# Editing a minibinder against a Musaceae dirigent protein

A tryptophan sits just past the end of a strand in this dirigent protein from Musaceae, the banana family, with a run of glycines behind it. It borders a sheet rich in hydrophobic side chains, the site for a helical minibinder of 63 residues. All structures and binding effects described here are computed, not measured.

Target: MTHLHFFFHEMYSGPNATGLVVAVPPGKNSSIDTFGALIVIDDMLREGPERSSKLIGRAQGLSAQASLDGTALLTAINFVFTEGEYNGSTVVILGKTVSSALTIEHTIVGGSGRFRMARGYTVSKVISWGGGCFLMEFDAYIIHH

Starting binder: RRSYARAFAAFFFKARLRRLLREGGDPDLRDIVANFDFDDEDDMERLMDEYFDRILDYLRRRQ

The predicted pose of the binder on its target:
Amino acid sequence: MTHLHFFFHEMYSGPNATGLVVAVPPGKNSSIDTFGALIVIDDMLREGPERSSKLIGRAQGLSAQASLDGTALLTAINFVFTEGEYNGSTVVILGKTVSSALTIEHTIVGGSGRFRMARGYTVSKVISWGGGCFLMEFDAYIIHH
Amino acid sequence: RRSYARAFAAFFFKARLRRLLREGGDPDLRDIVANFDFDDEDDMERLMDEYFDRILDYLRRRQ
Repeated sequence: MTHLHFFFHEMYSGPNATGLVVAVPPGKNSSIDTFGALIVIDDMLREGPERSSKLIGRAQGLSAQASLDGTALLTAINFVFTEGEYNGSTVVILGKTVSSALTIEHTIVGGSGRFRMARGYTVSKVISWGGGCFLMEFDAYIIHH
Repeated sequence: RRSYARAFAAFFFKARLRRLLREGGDPDLRDIVANFDFDDEDDMERLMDEYFDRILDYLRRRQ
């Protein structure tokens, strides 16, 4: 089992924002908690919590507001590694992102390269908000060949 | 202009802050949070920018 630890950096404001609500149902507000909303992201993965920390990949994915009460997103993210031992490999997560939780678990449903046929899970935690950046800490527990 | 990231932050914290307002588990923080409108994205951004560490500490103690 491989354990990876990294930090997820999302730019939430300014001209270089890395997340976007791309669709909502007709006549509805452009909001994450609108049932039927679609969100896309392309966020940085770094070794540390600092903005100067080594960039090791990207988290590219989407979430859908698939709960009628607006409390849970269905999230699919492809972690694309661009440095180190796993350069060129990917891990795919799928699962629920719950609004009331500071710790979120998602299922690893596959991968590519060194992570072909991967299974396992990720645990993520909200770390900080401010200065135009939203920061989460990820631990990935990967069973692969 | 409404941004994705303001709505995203509100998504993670709004329910827990509403619980704080109802239950009063931290009276000083509750009094601070009560001055913000959670349905106003600018208010949520100000609340998070000014009090994020205090809110996070409260939420971690209550897990």

That tryptophan is target W129. Each trial is compared with the parent sequence, the best design so far.

## Trial 1: A5F, A9I, L56W

The binder changes A to F at position 5, A to I at 9 and L to W at 56. The old residues touch target Y12, W129 and L102, respectively. Predicted affinity falls, and the variant has no reliable placement. Every edit adds bulk, so crowding is a possible cause.

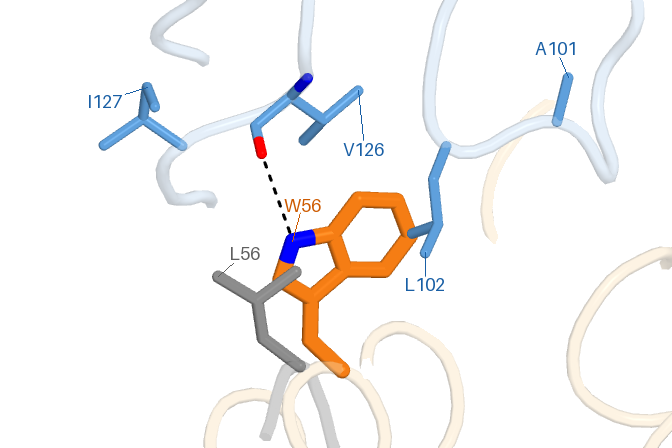
L56W near target L102 and V126, with the old side chain gray, the new one orange and the target blue. The close-ups each come from a single predicted structure, whose polar contacts are dashed; the text counts only contacts that most of the models share.

## Trial 2: R2A, F11E

R to A at position 2 alters a contact with target S30. F to E at 11, in helix 1, replaces a ring nestled among target I32, L73 and V98. The pair is predicted to be deleterious. Docking becomes uncertain, perhaps because a charged carboxylate is costly to bury among hydrophobic residues.

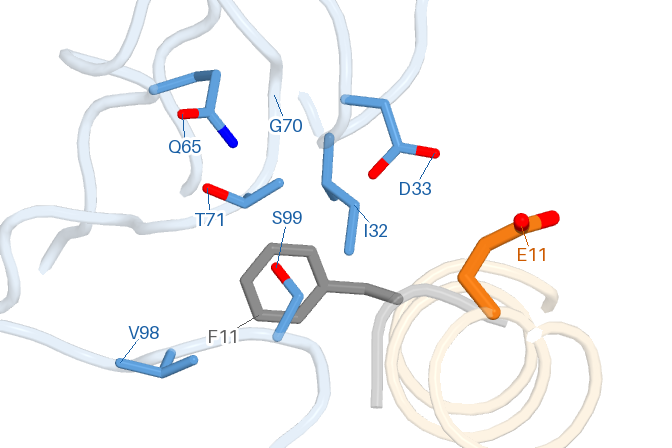
F11E beside target I32, T71 and V98.

## Trial 3: R2Q, Y4W, R6Q, F12Y

The edits are R to Q at positions 2 and 6, Y to W at 4 and F to Y at 12. The arginines touch target S30 and, faintly, W129. Binder Y4 hydrogen-bonds to target E10, while binder F12 meets target T97 and I104. This set is expected to reduce affinity. With no dependable pose, the cause stays unclear.

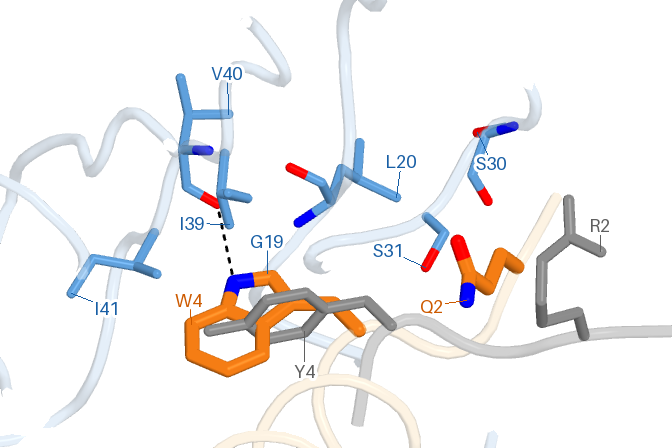
Y4W and R2Q near target L20, S30 and I39.

## Trial 4: K14R, D49N

K to R at position 14 changes the salt-bridge partner of target D33, and D to N at 49, in helix 3, replaces a hydrogen-bond partner of target W129. The result is predicted to be neutral, so the parent sequence stays. Arginine keeps the charge and the bridge, while asparagine only grazes target Y12 and W129.

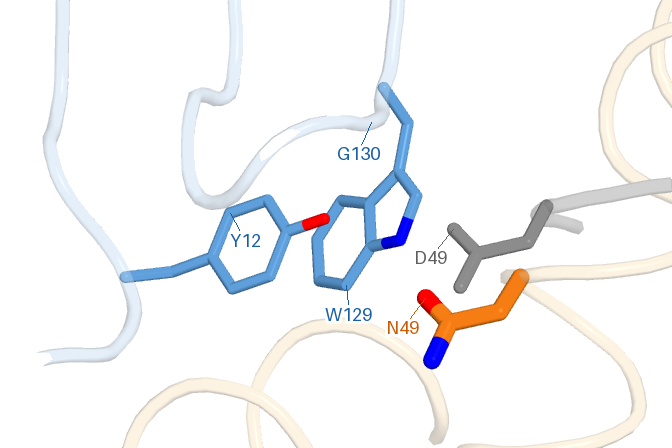
D49N near target Y12 and W129.

## Trial 5: Y4L, A7G, R16T, D49N

This trial makes Y to L at position 4, A to G at 7, R to T at 16 and D to N at 49. Binder Y4, R16 and D49 hydrogen-bond to target E10, the S100 backbone and W129, respectively, and binder A7 touches target I32. Predicted affinity rises, and all the edits carry forward.

The binder shifts. Its L4, G7 and T16 touch only lightly, but N49 hydrogen-bonds to target Y12 and the G132 backbone, and binder F8 gains a backbone bond to target E10. Smaller side chains may permit this new seating, which could explain why N49 makes bonds it lacked in trial 4.

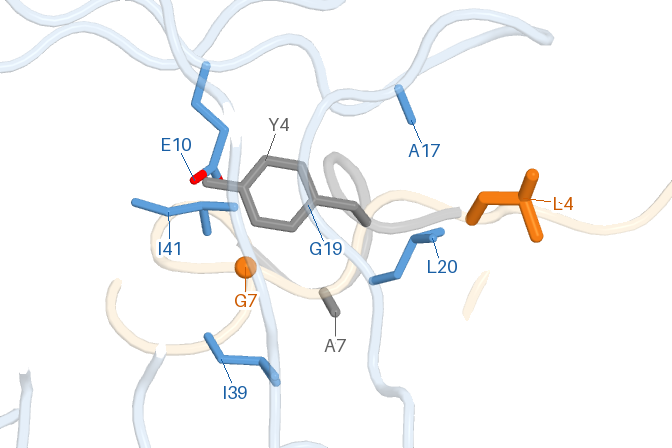
Y4L and A7G near target E10, G19 and I39, with the old binder overlaid on the new pose.

## Trial 6: F13M, K14R

F to M at position 13 replaces a ring against target W129. K to R at 14 returns, where lysine now bonds to target S31 and D33. The combination is computed to be favorable and becomes the parent sequence. Both new residues keep the same partners, so the contacts offer no clear explanation.

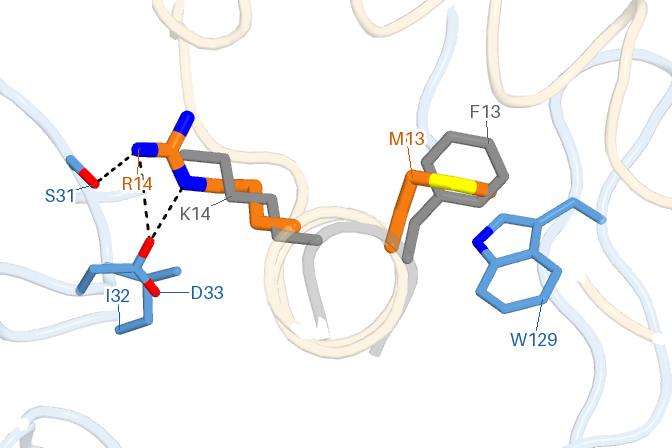
K14R and F13M with target S31, D33 and W129.

## Trial 7: R6M, M13L, E45Q, R60Y

The edits are R to M at position 6, M to L at 13, E to Q at 45 and R to Y at 60. Binder R6 hydrogen-bonds to the target's Y12 backbone and binder E45 to target S13. Binder M13 lies against target W129, and binder R60 skims target L102 and V126.

A large predicted loss follows. The new tyrosine engages target L102 and V126, but the methionine turns to target L20 and V21, and positions 13 and 45 loosen. Weaker contact around target Y12 and W129 may outweigh the additions.

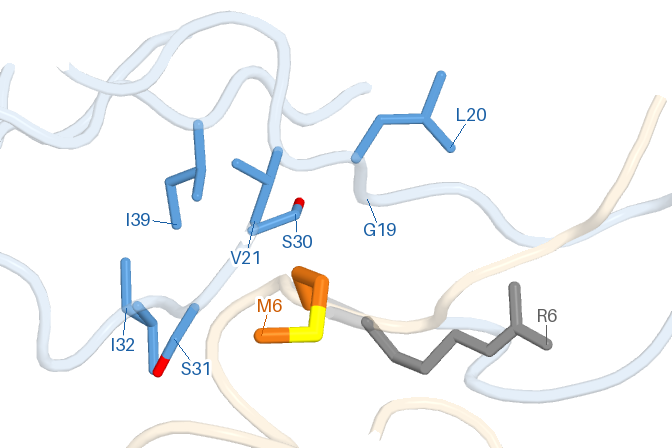
R6M near target L20 and V21.

## Trial 8: L4F, F12L

L to F at position 4 enlarges a loop residue that brushes target S30. F to L at 12 shrinks one spanning target T97, I104, V126, W129, F134 and M136. These edits are expected to reduce affinity. The new ring finds little contact, and leucine retains only target I104 and F134, probably underfilling this hydrophobic patch.

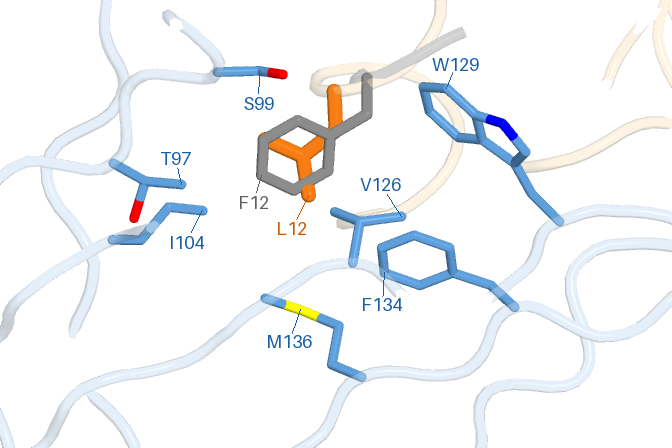
F12L among target I104, W129, F134 and M136.

## Trial 9: A15G, L47A

A to G at position 15 removes a methyl group against target S99, and L to A at 47 trims a helix 3 residue with no lasting target contact. The pair is predicted to be beneficial and is kept. Binder R19 now hydrogen-bonds to the target's S100 backbone. Glycine may let helix 1 approach that loop, though neither edit is tested alone.

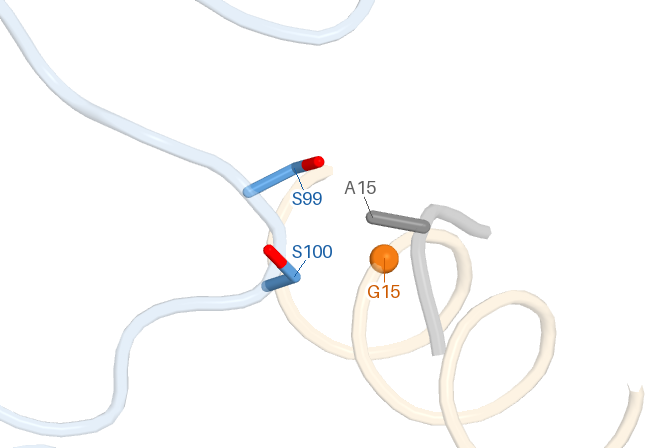
A15G beside target S99 and S100.

## Trial 10: R2Y, G15N, Q63L

Here the edits are R to Y at position 2, G to N at 15 and Q to L at 63. Binder R2 has no stable partner, G15 grazes target S99 and S100, and Q63 grazes target L102. Predicted affinity falls sharply. The new residues touch target G14, S99 and L102, respectively, but binder R19 loses packing against target S100, and binder R60 loses its bonds to the target backbone. Bulk at 15 may hold the helix away.

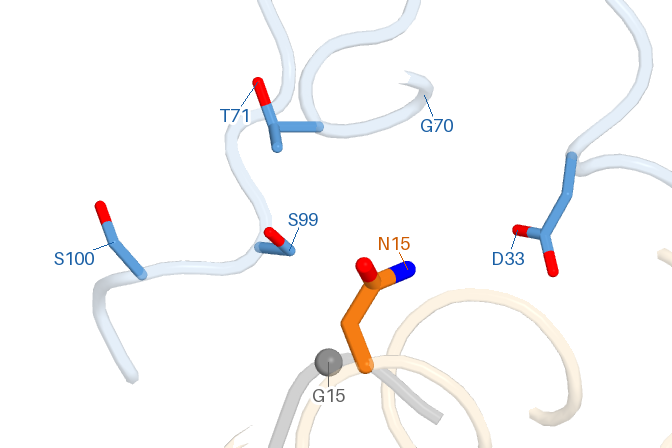
G15N near target S99 and S100.

## Trial 11: R6Q, F38L

R to Q at position 6 replaces the arginine bonded to the target's Y12 backbone. F to L at 38 alters a loop residue with no regular target contact. The variant is computed to be strongly unfavorable. Glutamine bonds to the backbone of target Y12 and V21, while binder A9 and L56 lose interactions with target W129. The edit at 38 could be disturbing the binder's own fold.

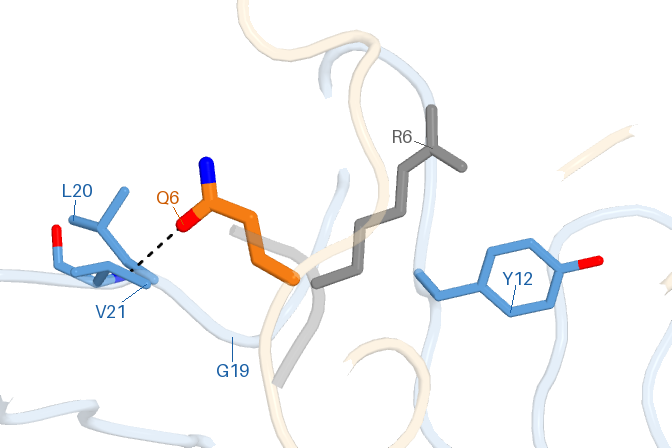
R6Q near target Y12, L20 and V21.

## Trial 12: R6Q, A10F, I55V

R to Q at position 6, still beside target Y12, now comes with A to F at 10 and I to V at 55, where neither old residue steadily touches the target. A large predicted gain makes this the parent sequence.

Binder Q6 hydrogen-bonds to the backbone of target G19, S30 and I32, and binder L4 pairs its backbone with target V21. Binder V55 meets target W129, and F10 brushes target I32. These bonds probably anchor the binder's N-terminal loop. Given trial 11, glutamine's value seems to depend on the accompanying edits.

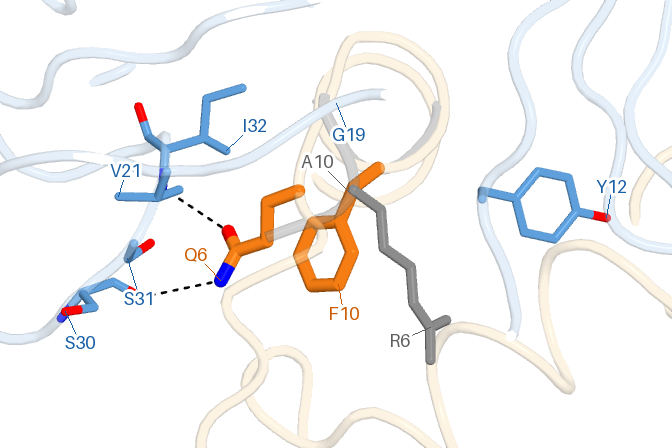
R6Q and A10F near target G19, V21, S30 and I32.

## Trial 13: R2M, A9L, F10Y, N49Q

The binder changes R to M at position 2, A to L at 9, F to Y at 10 and N to Q at 49. Its R2 touches target S30 and its F10 skims target I32. Binder A9 fits against target Y12 and F134, while N49 bonds to target Y12, G131 and G132. The set is predicted to be highly deleterious, and no trustworthy pose emerges. Longer side chains at 9 and 49 may simply not fit.

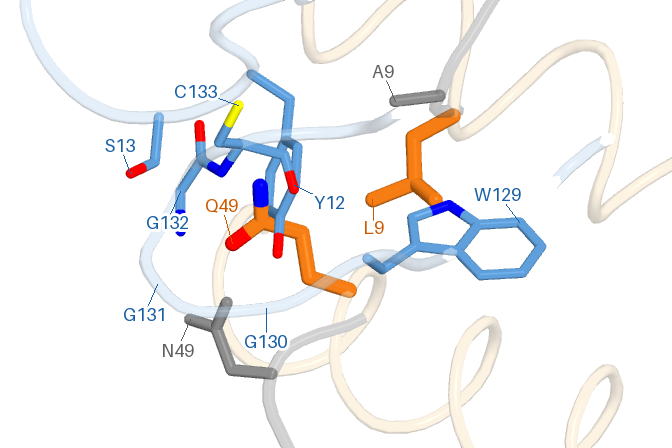
N49Q and A9L near target Y12, W129 and G131, with the variant overlaid on the earlier pose.

## Trial 14: V55Y, L59Y

V to Y at position 55 and L to Y at 59 replace helix 3 residues touching target W129 and target S100 and L102, respectively. Predicted affinity drops steeply. Both rings settle against target L102, and binder M48 loses backbone bonds to target Y12 and G130, suggesting that the bulk displaces the helix.

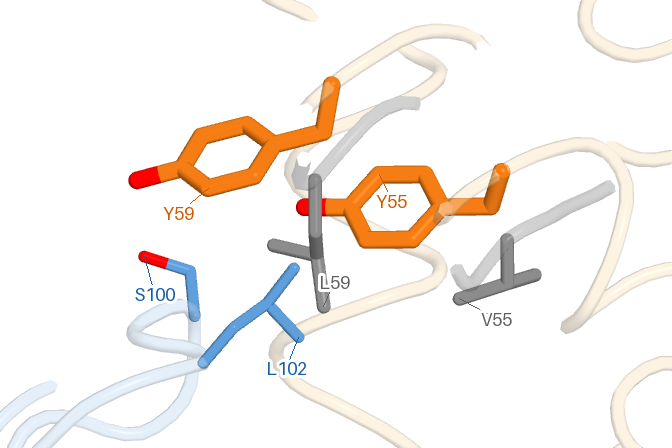
L59Y and V55Y near target S100 and L102, with the old binder overlaid on the new pose.

## Trial 15: F11Y, F52L

F to Y at position 11 adds a hydroxyl among target I32, L73 and V98, and F to L at 52 removes a ring from target W129 and G130. The pair is expected to reduce affinity greatly. Tyrosine hydrogen-bonds to the target backbone around T71 and T97, while leucine keeps only target W129. The new bonds may not repay the cost of burying a hydroxyl, or the lost ring may matter more.

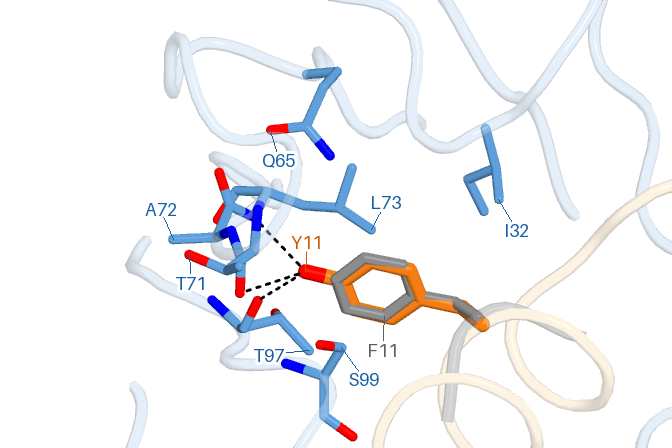
F11Y among target I32, T71, L73 and T97.

## Trial 16: R14H, L56S

R to H at position 14 replaces the partner of target S31 and D33. L to S at 56 shortens a side chain against target I127 and W129. The outcome is a large predicted loss. Histidine, usually uncharged, offers target D33 a hydrogen bond instead of a salt bridge, and serine scarcely reaches target W129. Either could contribute.

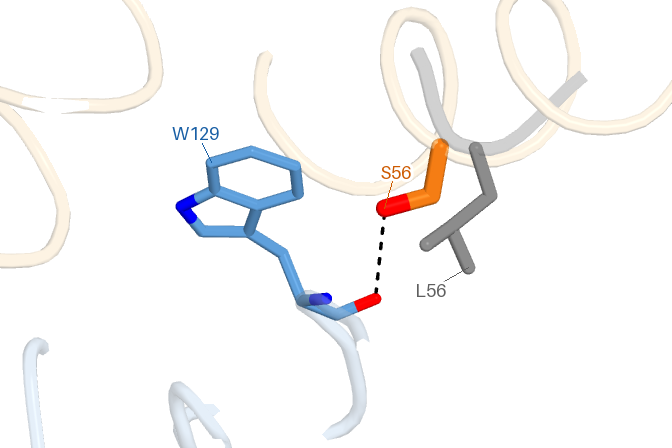
L56S beside target W129, with the old binder overlaid on the new pose.

## What this target wants

The best design comes from trial 12 and carries the edits of trials 5, 6, 9 and 12. Its modelled interface is confident, and its predicted affinity is far above the starting binder's.

Final binder: RRSLAQGFAFFFMRGTLRRLLREGGDPDLRDIVANFDFDDEDDMERAMNEYFDRVLDYLRRRQ

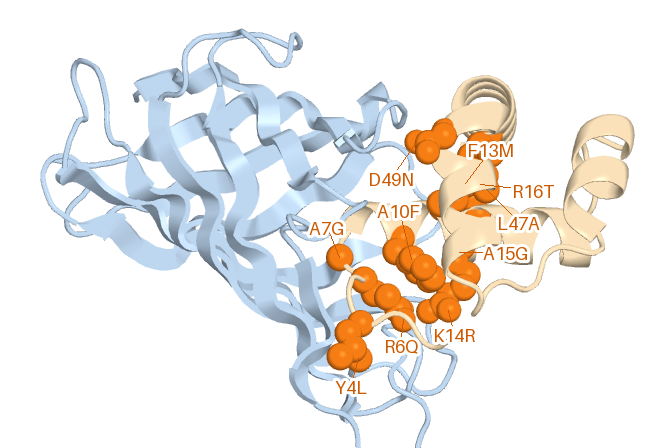
The final complex, with the target pale blue, the binder pale orange and side chains that differ from the start as orange spheres.

The predictions favor phenylalanines at binder positions 8, 11 and 12, covering the target's hydrophobic sheet around L73, I104 and F134. They also favor enclosing target W129 with the binder's nonpolar M13, M48, F52, V55 and L56, with L59 against target L102.

Polar contacts line the rim. Binder R14 and R18 supply positive charge to target D33, and binder R19 reaches the target's S100 backbone. Amides fit at position 49, beside target Y12 and the glycine loop, and at 6, given suitable accompanying edits.

Because edits come in groups, the warnings are inferences. The predictions favor keeping binder positions 9 and 15 small, and avoiding polar groups at 11, smaller side chains at 12, 52 and 56, paired tyrosines at 55 and 59, and loss of the positive charge at 14.